Tuning a nanobody against a Streptomyces UPF0434 protein

The target is GCM10010515_62090, a small UPF0434 family protein from Streptomyces. Its site joins a helix and loop near the N-terminus to a largely hydrophobic stretch midway along the chain.

Target sequence: MNPDDPLLRILACPLDKGPLHLLAEEPGGGDALYNPRLRRRYPIVDGIPQLLPSSGEQVTEEEHEELLSRLSADGDPGAPRRGPRTPGATGA

Starting nanobody: QVQLQESGGGLVQAGGSLRLSCAVSGITSNDYIIYWYRQAPGKQRELVAIIYDDGDTNYADSAKGRFTISRDNTKNTVYLQMDNLKPEDTAVYYCNALDEYGQYWGQGTQVTVSS

This is the structural model for those sequences.
């Protein structure tokens, strides 16, 4: 699935209704959609996002951190912030 | 067996309205999602609207403000109300149902909008 696909702007997580992020070419094949807030991954099967709550998989903390790094590096629309300065940086 | 039947397509002049229906049989609970897709000749299939199992909705930018997806669980039917139709809305419209067992397609219904 193309990371610039307009589909990404309209899909929402079935649990928190927030944005989902494309994970292209996952291990084991196919694309997936990721909710970094709840750490849940939803498969895309035959081009159709599987957005039932029961279709989601919880990811481990280690996998979550890897996915955040990938999403920030790819510049995915709606990706978690790549790290604007932390709030504490404003005070020195 | 799960079957989806689209209906309500046809020829309409620009600015007109149509209501598409997707009748779902073979799913005994309301725990399914309906996606409306469309495909125009020579173009890739695109998502138009979603109605989730809890009744929430999402729309493609091309559909916002003009299209409304709704569901009637007593009839197991999902509707796509299309208002202010434009020639670029001309396509075959398909519904896809997703439940815990899989996904299912209807046969499609043709919508043609004349200028």
């Amino acid at each position: 699935m193309n990371p610039d696909d307009p589909l990404l702007r309209i899909l929402a997580c079935p649990l928190d209704k927030g944005p989902l992020h494309l994970l292209a070419e996952e291990p084991g094949g196919g694309d997936a959609l990721y909710n970094p807030r709840l750490r849940r991954r939803y498969p895309i099967v035959d081009g159709i996002p599987q957005l039932l709550p029961s279709s989601g998989e919880q990811v481990t903390e280690e996998e979550h951190e890897e996915l955040l790094s990938r999403l920030s590096a790819d510049g995915d629309p709606g990706a978690p912030r790549r790290g604007p300065r932390t709030p504490g940086a404003t005070g020195a | 067996q799960v079957q989806l039947q689209e209906s309500g397509g046809g020829l309409v002049q620009a600015g007109g309205s149509l209501r598409l229906s997707c009748a779902v049989s073979g799913i005994t609970s309301n725990d399914y999602i309906i996606y409306w897709y469309r495909q125009a000749p020579g173009k890739q299939r695109e998502l138009v609207a979603i109605i989730y199992d809890d009744g929430d909705t999402n729309y493609a930018d091309s559909a916002k403000g003009r299209f409304t997806i709704s569901r009637d669980n007593t009839k197991n039917t999902v509707y796509l109300q299309m208002d202010n139709l434009k020639p670029e809305d001309t396509a075959v419209y398909y519904c896809n149902a997703l439940d815990e067992y899989g996904q299912y397609w209807g046969q499609g219904t043709q919508v043609t909008v004349s200028s």

All structures and binding outcomes here come from computer prediction, with nothing measured at the bench. Numbering runs sequentially along each chain, without an antibody scheme. Every swap is in the nanobody, whose binding loops are CDR1, CDR2 and CDR3. Each candidate is compared with the reference, the best design so far, and its swaps carry forward only if it takes over that role.

What does p.Tyr35Glu + p.Tyr59Leu do to the starting design? In CDR1, Tyr35 rests on the target's Ile48 and hydrogen-bonds to its Pro49 backbone, while Tyr59 in CDR2 grazes target Ile10. Predicted binding is much weaker, and no reliable pose emerges. A charged glutamate probably suits the greasy Ile48 poorly.

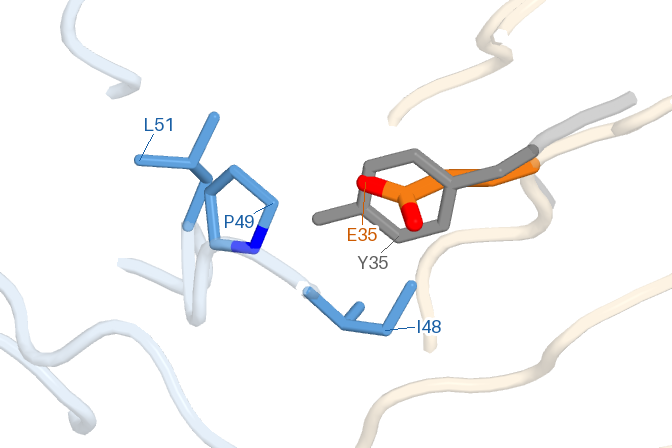
Position 35 with p.Tyr35Glu near target Ile48 and Pro49, with the old side chain gray, the new one orange and the target blue. The close-ups each come from a single predicted structure, whose polar contacts are dashed; the text counts only contacts that most of the models share.

How does CDR3 take p.Leu98His + p.Gln103Glu? Leu98 lies against the target's Gln50 and Leu52, and Gln103 touches its Ile48 and hydrogen-bonds to its Val45 backbone. The complex becomes uncertain, with far weaker predicted binding. Glutamate cannot donate a hydrogen bond as glutamine can, which may contribute.

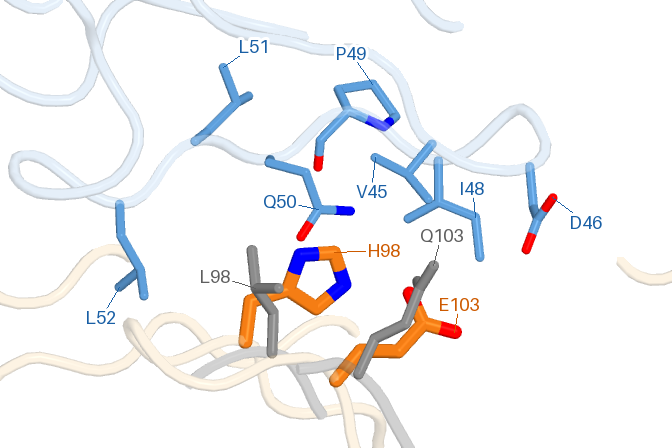
The swaps p.Leu98His + p.Gln103Glu beside target Val45, Ile48, Gln50 and Leu52.

What about p.Asn58Tyr + p.Glu100Asp? Asn58 in CDR2 sits against target Ile10, and Glu100 in CDR3 brushes target Leu52 and Ser54. Binding is predicted to be much weaker, without a dependable pose. A ring may be too bulky at 58.

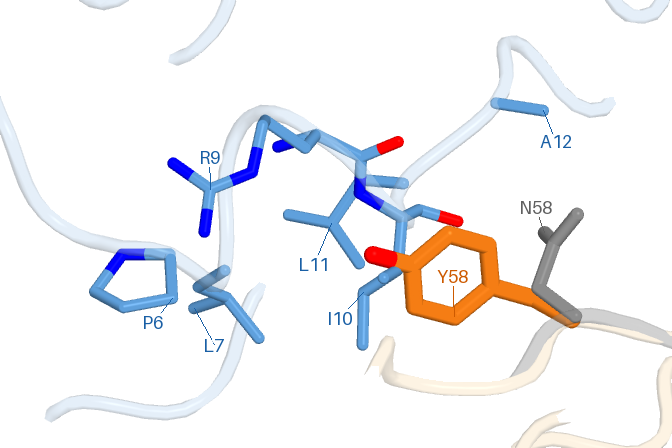
The swap p.Asn58Tyr, laid onto the earlier pose, near target Arg9 and Ile10.

Where does p.Tyr52Asp + p.Asp56Lys lead? In CDR2, Tyr52 contacts the target's Leu51 and hydrogen-bonds to its Ala12 backbone, while Asp56 forms a salt bridge with its Lys17. Predicted binding is far weaker, and the placement is unresolved. Losing the ring and setting lysine opposite lysine could both hurt.

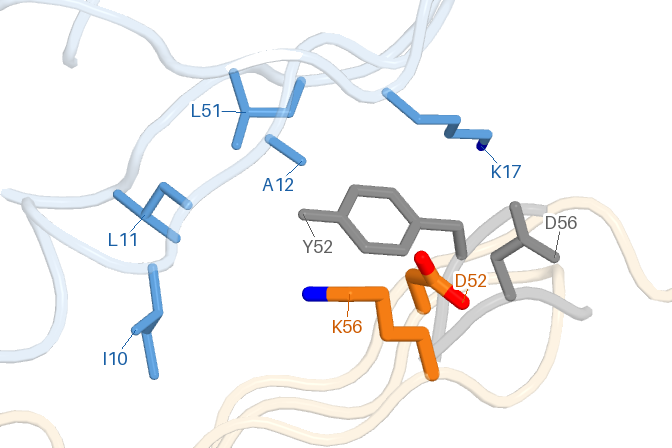
The swaps p.Tyr52Asp + p.Asp56Lys near target Ala12, Lys17 and Leu51.

How does p.Tyr35Val + p.Asn96Asp fare? Tyr35 covers target Ile48, which Asn96 in CDR3 only skims. No trustworthy pose appears, and predicted binding is much weaker. Valine may be too short to replace the ring, and aspartate brings charge near a hydrophobic residue.

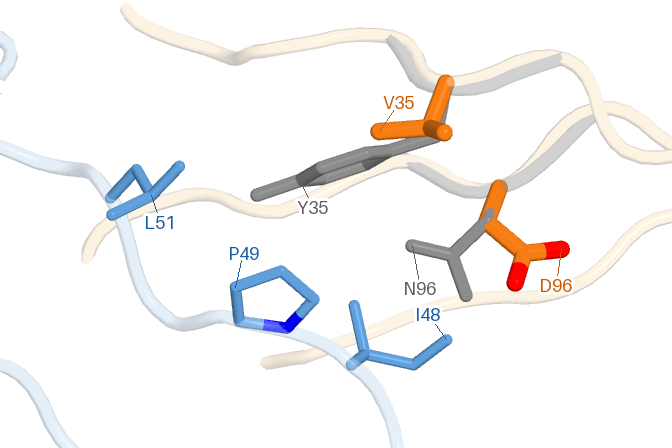
The swaps p.Tyr35Val + p.Asn96Asp, laid onto the earlier pose, by target Ile48 and Pro49.

What happens with p.Asp54Tyr + p.Asp56Trp? Both CDR2 aspartates form salt bridges with target Lys17. Predicted binding is weaker. Trp56 spreads over the target's Ala12, Cys13, Pro14 and Lys17, but Tyr54 hardly reaches its Pro53, and the nanobody's Asp53 leaves target Leu52. The added packing apparently cannot make up for the lost charge pairing.

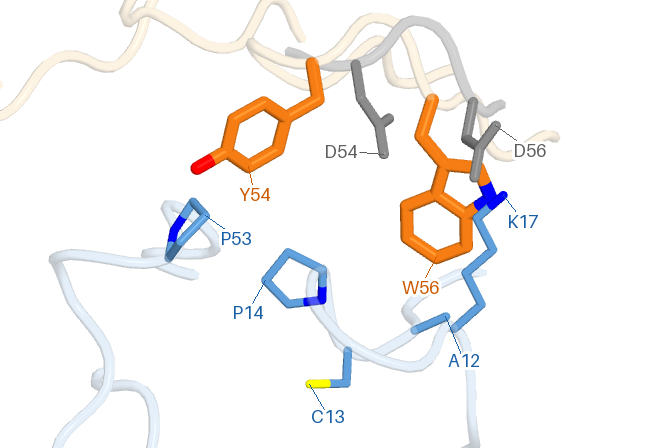
The swaps p.Asp54Tyr + p.Asp56Trp with target Ala12, Pro14, Lys17 and Pro53.

What comes of p.Leu98Arg + p.Glu100Asp? Leu98 leans on the target's Gln50 and Leu52, with Glu100 at the fringe. Much weaker binding is predicted, and the pose is in doubt. Arginine may be too long for this spot.

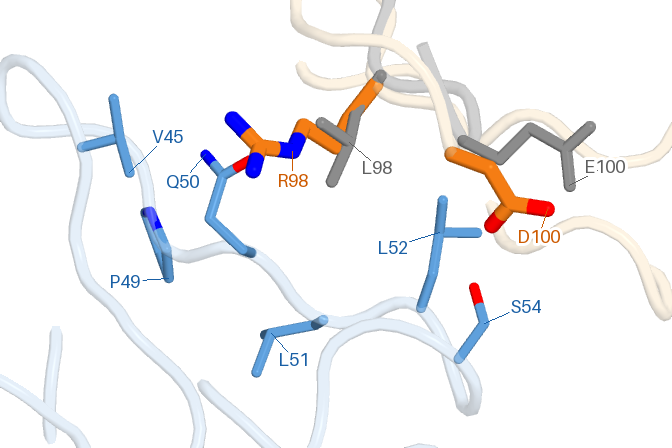
The swaps p.Leu98Arg + p.Glu100Asp, laid onto the earlier pose, near target Gln50, Leu52 and Ser54.

And p.Asp31Tyr + p.Leu98Asn? Asp31 in CDR1 scarcely meets target Leu52, which Leu98 touches along with target Gln50. Predicted binding is stronger, making this the reference. Tyr31 lies across the target's Leu52, Pro53 and Ser54, hydrogen-bonding to the serine's backbone and side chain, while Asn98 hydrogen-bonds to its Gln50. The ring seems to extend the interface, though either swap could be responsible.

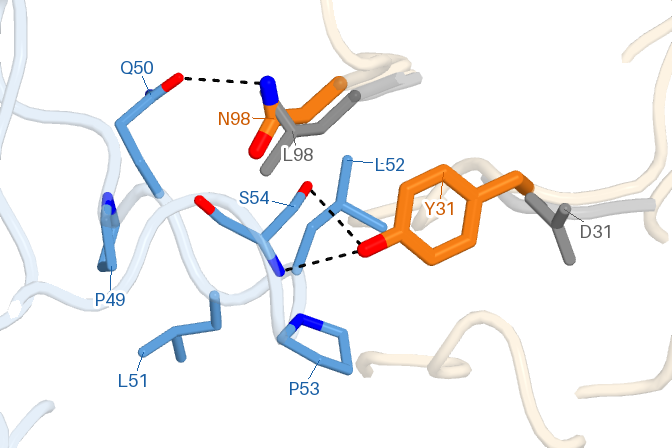
The swaps p.Asp31Tyr + p.Leu98Asn against target Gln50, Leu52, Pro53 and Ser54.

How does CDR2 respond to p.Tyr52Met + p.Asn58Asp? Tyr52 links the target's Ala12 and Leu51, and Asn58 meets its Ile10. Predicted binding is far weaker, with no credible pose. Methionine lacks tyrosine's hydroxyl, and aspartate puts a charge against isoleucine, so both are suspects.

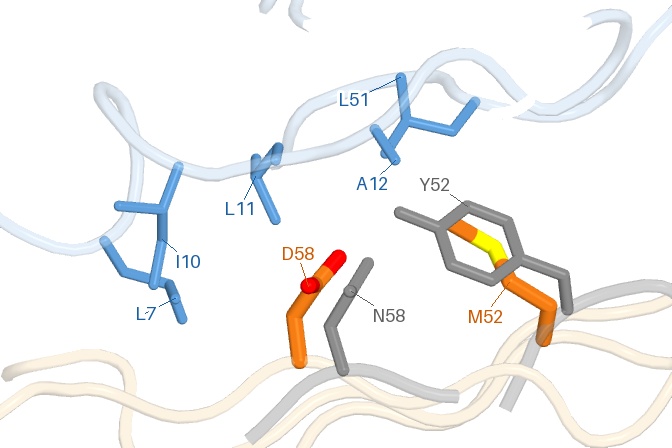
The swaps p.Tyr52Met + p.Asn58Asp near target Ile10, Ala12 and Leu51.

What follows from p.Ile34Gly + p.Asp56Tyr? Ile34 in CDR1 has no lasting target contact, while Asp56 pairs with target Lys17. This candidate's predicted binding is stronger, and it becomes the reference. Tyr56 lies against that lysine, whose salt bridge with Asp54 survives. Tyr52 gains contact with target Pro14, and Asn58 hydrogen-bonds to the target's Ile10 backbone. CDR2 may be seating better, though Gly34, still out of contact, could help indirectly.

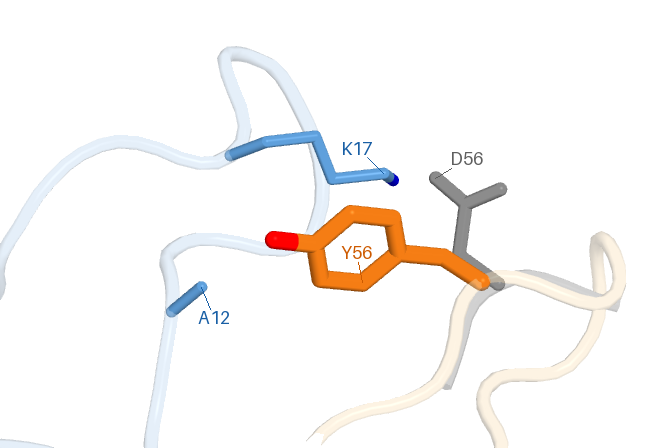
The swap p.Asp56Tyr beside target Ala12 and Lys17.

What is the effect of p.Ile50Asn + p.Tyr56Pro? Ile50 in CDR2 lightly touches the target's Ile10, Leu11 and Leu51, and Tyr56 rests on its Lys17. No convincing complex forms, and predicted binding is much weaker. Asparagine is polar for such surroundings, and proline may distort the loop.

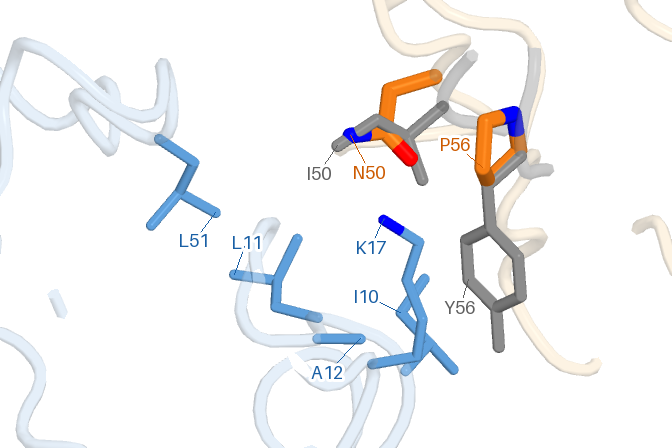
The swaps p.Ile50Asn + p.Tyr56Pro near target Ile10, Leu11, Lys17 and Leu51.

How about p.Tyr56Asp + p.Gln103Tyr? Tyr56 contacts target Lys17, and Gln103 bonds to the target's Val45 backbone. Binding is predicted to be weaker. Asp56 regains its salt bridge, and Tyr103 touches the target's Val45, Asp46 and Ile48, hydrogen-bonding to Asp46. These gains perhaps fall short of the lost ring and backbone bond.

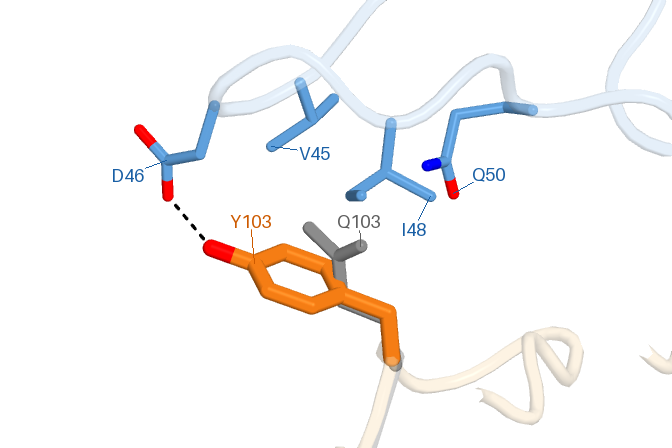
The swap p.Gln103Tyr with target Val45, Asp46 and Ile48.

What does p.Tyr31Asp + p.Glu100Asp bring? Tyr31 spans target residues Leu52 to Ser54, which Glu100 only approaches. The result is weaker predicted binding. Asp100 hydrogen-bonds to target Ser54, but Asp31 keeps just a faint touch on target Leu52, suggesting that the ring's coverage matters.

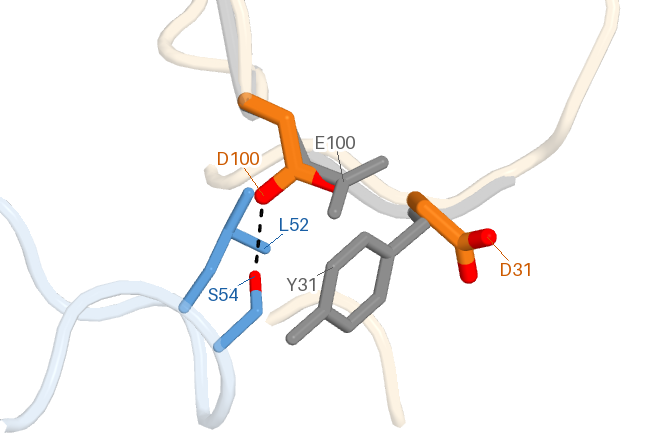
The swaps p.Tyr31Asp + p.Glu100Asp by target Leu52 and Ser54, with the old binder laid onto the new pose.

How does CDR1 handle p.Ile33Val + p.Tyr35Phe? Ile33 contacts the target's Leu51 and Leu52, while Tyr35 meets its Ile48 and bonds to its Pro49 backbone. Predicted binding comes out stronger, so both swaps enter the reference. Val33 keeps the leucine contacts, Phe35 trades the hydrogen bond for packing against Pro49, and Asn98 now nestles against target Gln50. Slightly smaller side chains may allow a closer fit.

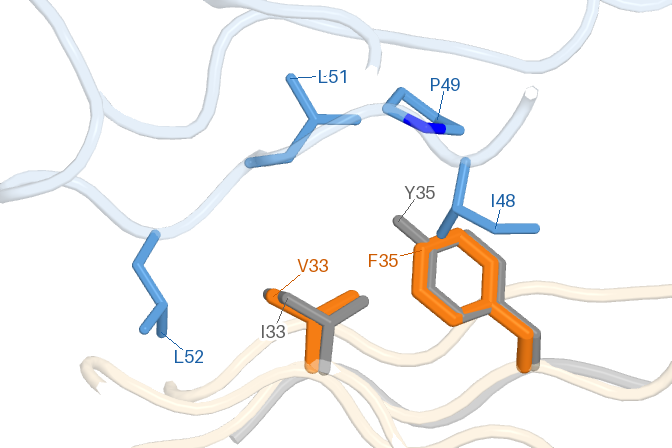
The swaps p.Ile33Val + p.Tyr35Phe against target Ile48, Pro49, Leu51 and Leu52.

What happens under p.Asp54Tyr + p.Tyr59Trp? Asp54 holds the salt bridge to target Lys17, and Tyr59 grazes target Ile10. Predicted binding is much weaker. Tyr54 merely brushes target Pro14, Trp59 stays peripheral, and Tyr52 stops packing against target Ala12. Leaving the lysine without an acidic partner is a likely cost.

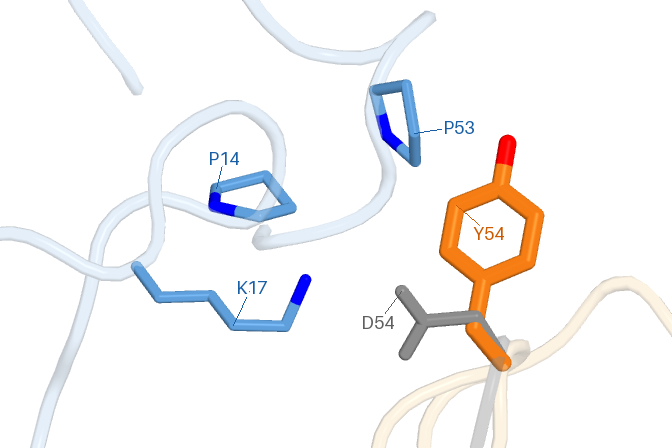
The swap p.Asp54Tyr near target Pro14, Lys17 and Pro53.

Where does p.Val33Ile + p.Tyr56Asp land? Val33 sits on the target's Leu51 and Leu52, and Tyr56 on its Lys17. Weaker binding is predicted. Ile33 touches the same leucines and Asp56 restores a salt bridge, yet Tyr52 loses packing with target Ala12 and Asn98 with target Gln50. The fit appears to loosen.

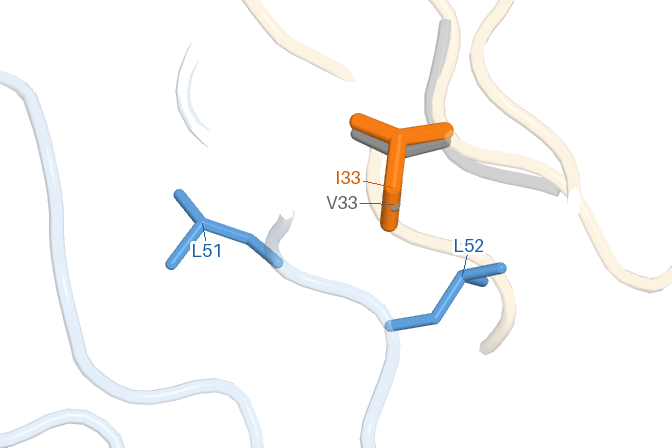
The swap p.Val33Ile beside target Leu51 and Leu52.

What of p.Ile50Tyr + p.Glu100Asp? Ile50 skims the target's Ile10, Leu11 and Leu51, and Glu100 its Leu52 and Ser54. Predicted binding is far weaker. Tyr50 presses on target Ile10 and Leu11 and bonds to the Ile10 and Ala12 backbone, while Asp100 bonds to target Ser54 and Tyr56 reaches target Ala12. However, Val33, Phe35 and Asn58 lose packing with target Leu51, Pro49 and Ile10, respectively. The larger ring may wedge the surfaces apart.

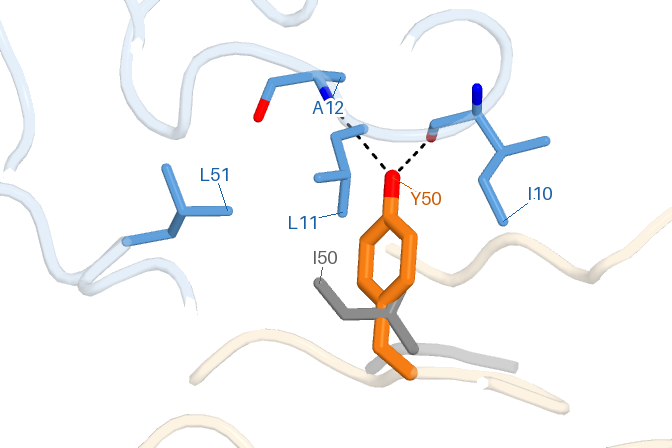
The swap p.Ile50Tyr among target Ile10, Leu11, Ala12 and Leu51.

How does p.Asp54Glu + p.Asn58Tyr play out? Asp54 pairs with target Lys17, and Asn58 both touches target Ile10 and bonds to its backbone. The pose turns unreliable and predicted binding is much weaker. Since glutamate keeps the charge, bulk at 58 is again suspect, though the longer acid could also matter.

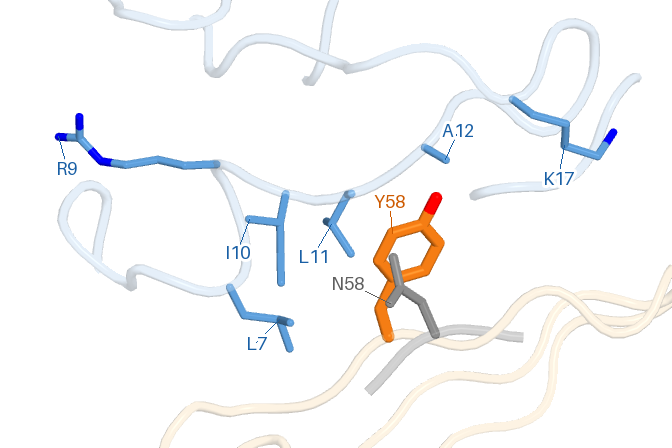
The swap p.Asn58Tyr near target Arg9, Ile10 and Ala12.

What results from p.Tyr31Gln + p.Tyr56Lys? Tyr31 covers the target's Leu52 to Ser54, and Tyr56 its Lys17. Binding is predicted to be far weaker. Gln31 hardly reaches Leu52, and Lys56 lies against the target's lysine, so lost coverage and charge repulsion probably combine.

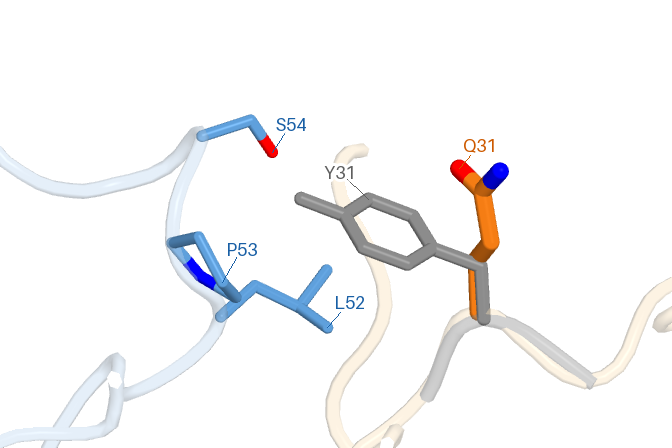
The swap p.Tyr31Gln beside target Leu52, Pro53 and Ser54.

The best design overall carries p.Asp31Tyr + p.Ile33Val + p.Ile34Gly + p.Tyr35Phe + p.Asp56Tyr + p.Leu98Asn. Its predicted binding is much stronger than the starting nanobody's, and its interface is modelled with confidence.

Final sequence: QVQLQESGGGLVQAGGSLRLSCAVSGITSNYYVGFWYRQAPGKQRELVAIIYDDGYTNYADSAKGRFTISRDNTKNTVYLQMDNLKPEDTAVYYCNANDEYGQYWGQGTQVTVSS

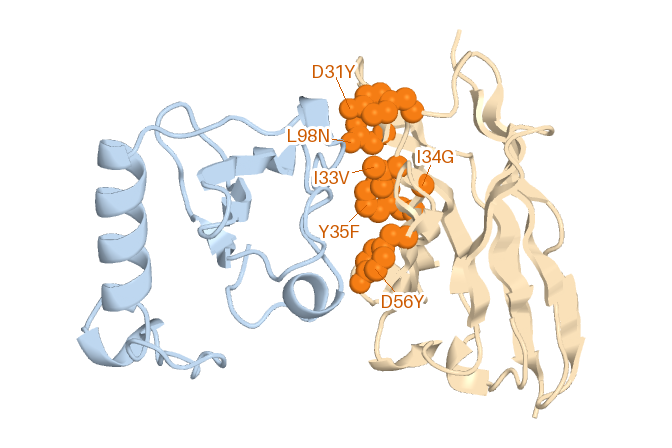
The whole final complex, with the target pale blue, the nanobody pale orange and side chains that differ from the start as orange spheres.

What does this target want? Swaps always came in pairs, so single-position preferences are inferences. Along the target's Val45 to Ser54 stretch, the predictions favor tyrosine at nanobody position 31, a compact hydrophobe at 33, phenylalanine at 35, and neutral amides at 98 and 103 for hydrogen bonding. Around the target's Ile10 to Lys17, they favor tyrosines at 52 and 56, aspartate at 54 for the salt bridge, asparagine at 58 and isoleucine at 50. The nanobody's untested framework contacts complete the interface: Tyr37 and Trp105 on target Ile48, Leu47 on target Leu7 and Ile10, and Asp61 paired with target Arg9.

The predictions argue against new charges beside hydrophobic patches, lysine facing the target's Lys17, rings at 50 or 58, and giving up the aromatics at 31, 35, 52 or 56. Extra contacts at one position can come with lost packing at others, so judge each swap by the whole modelled interface.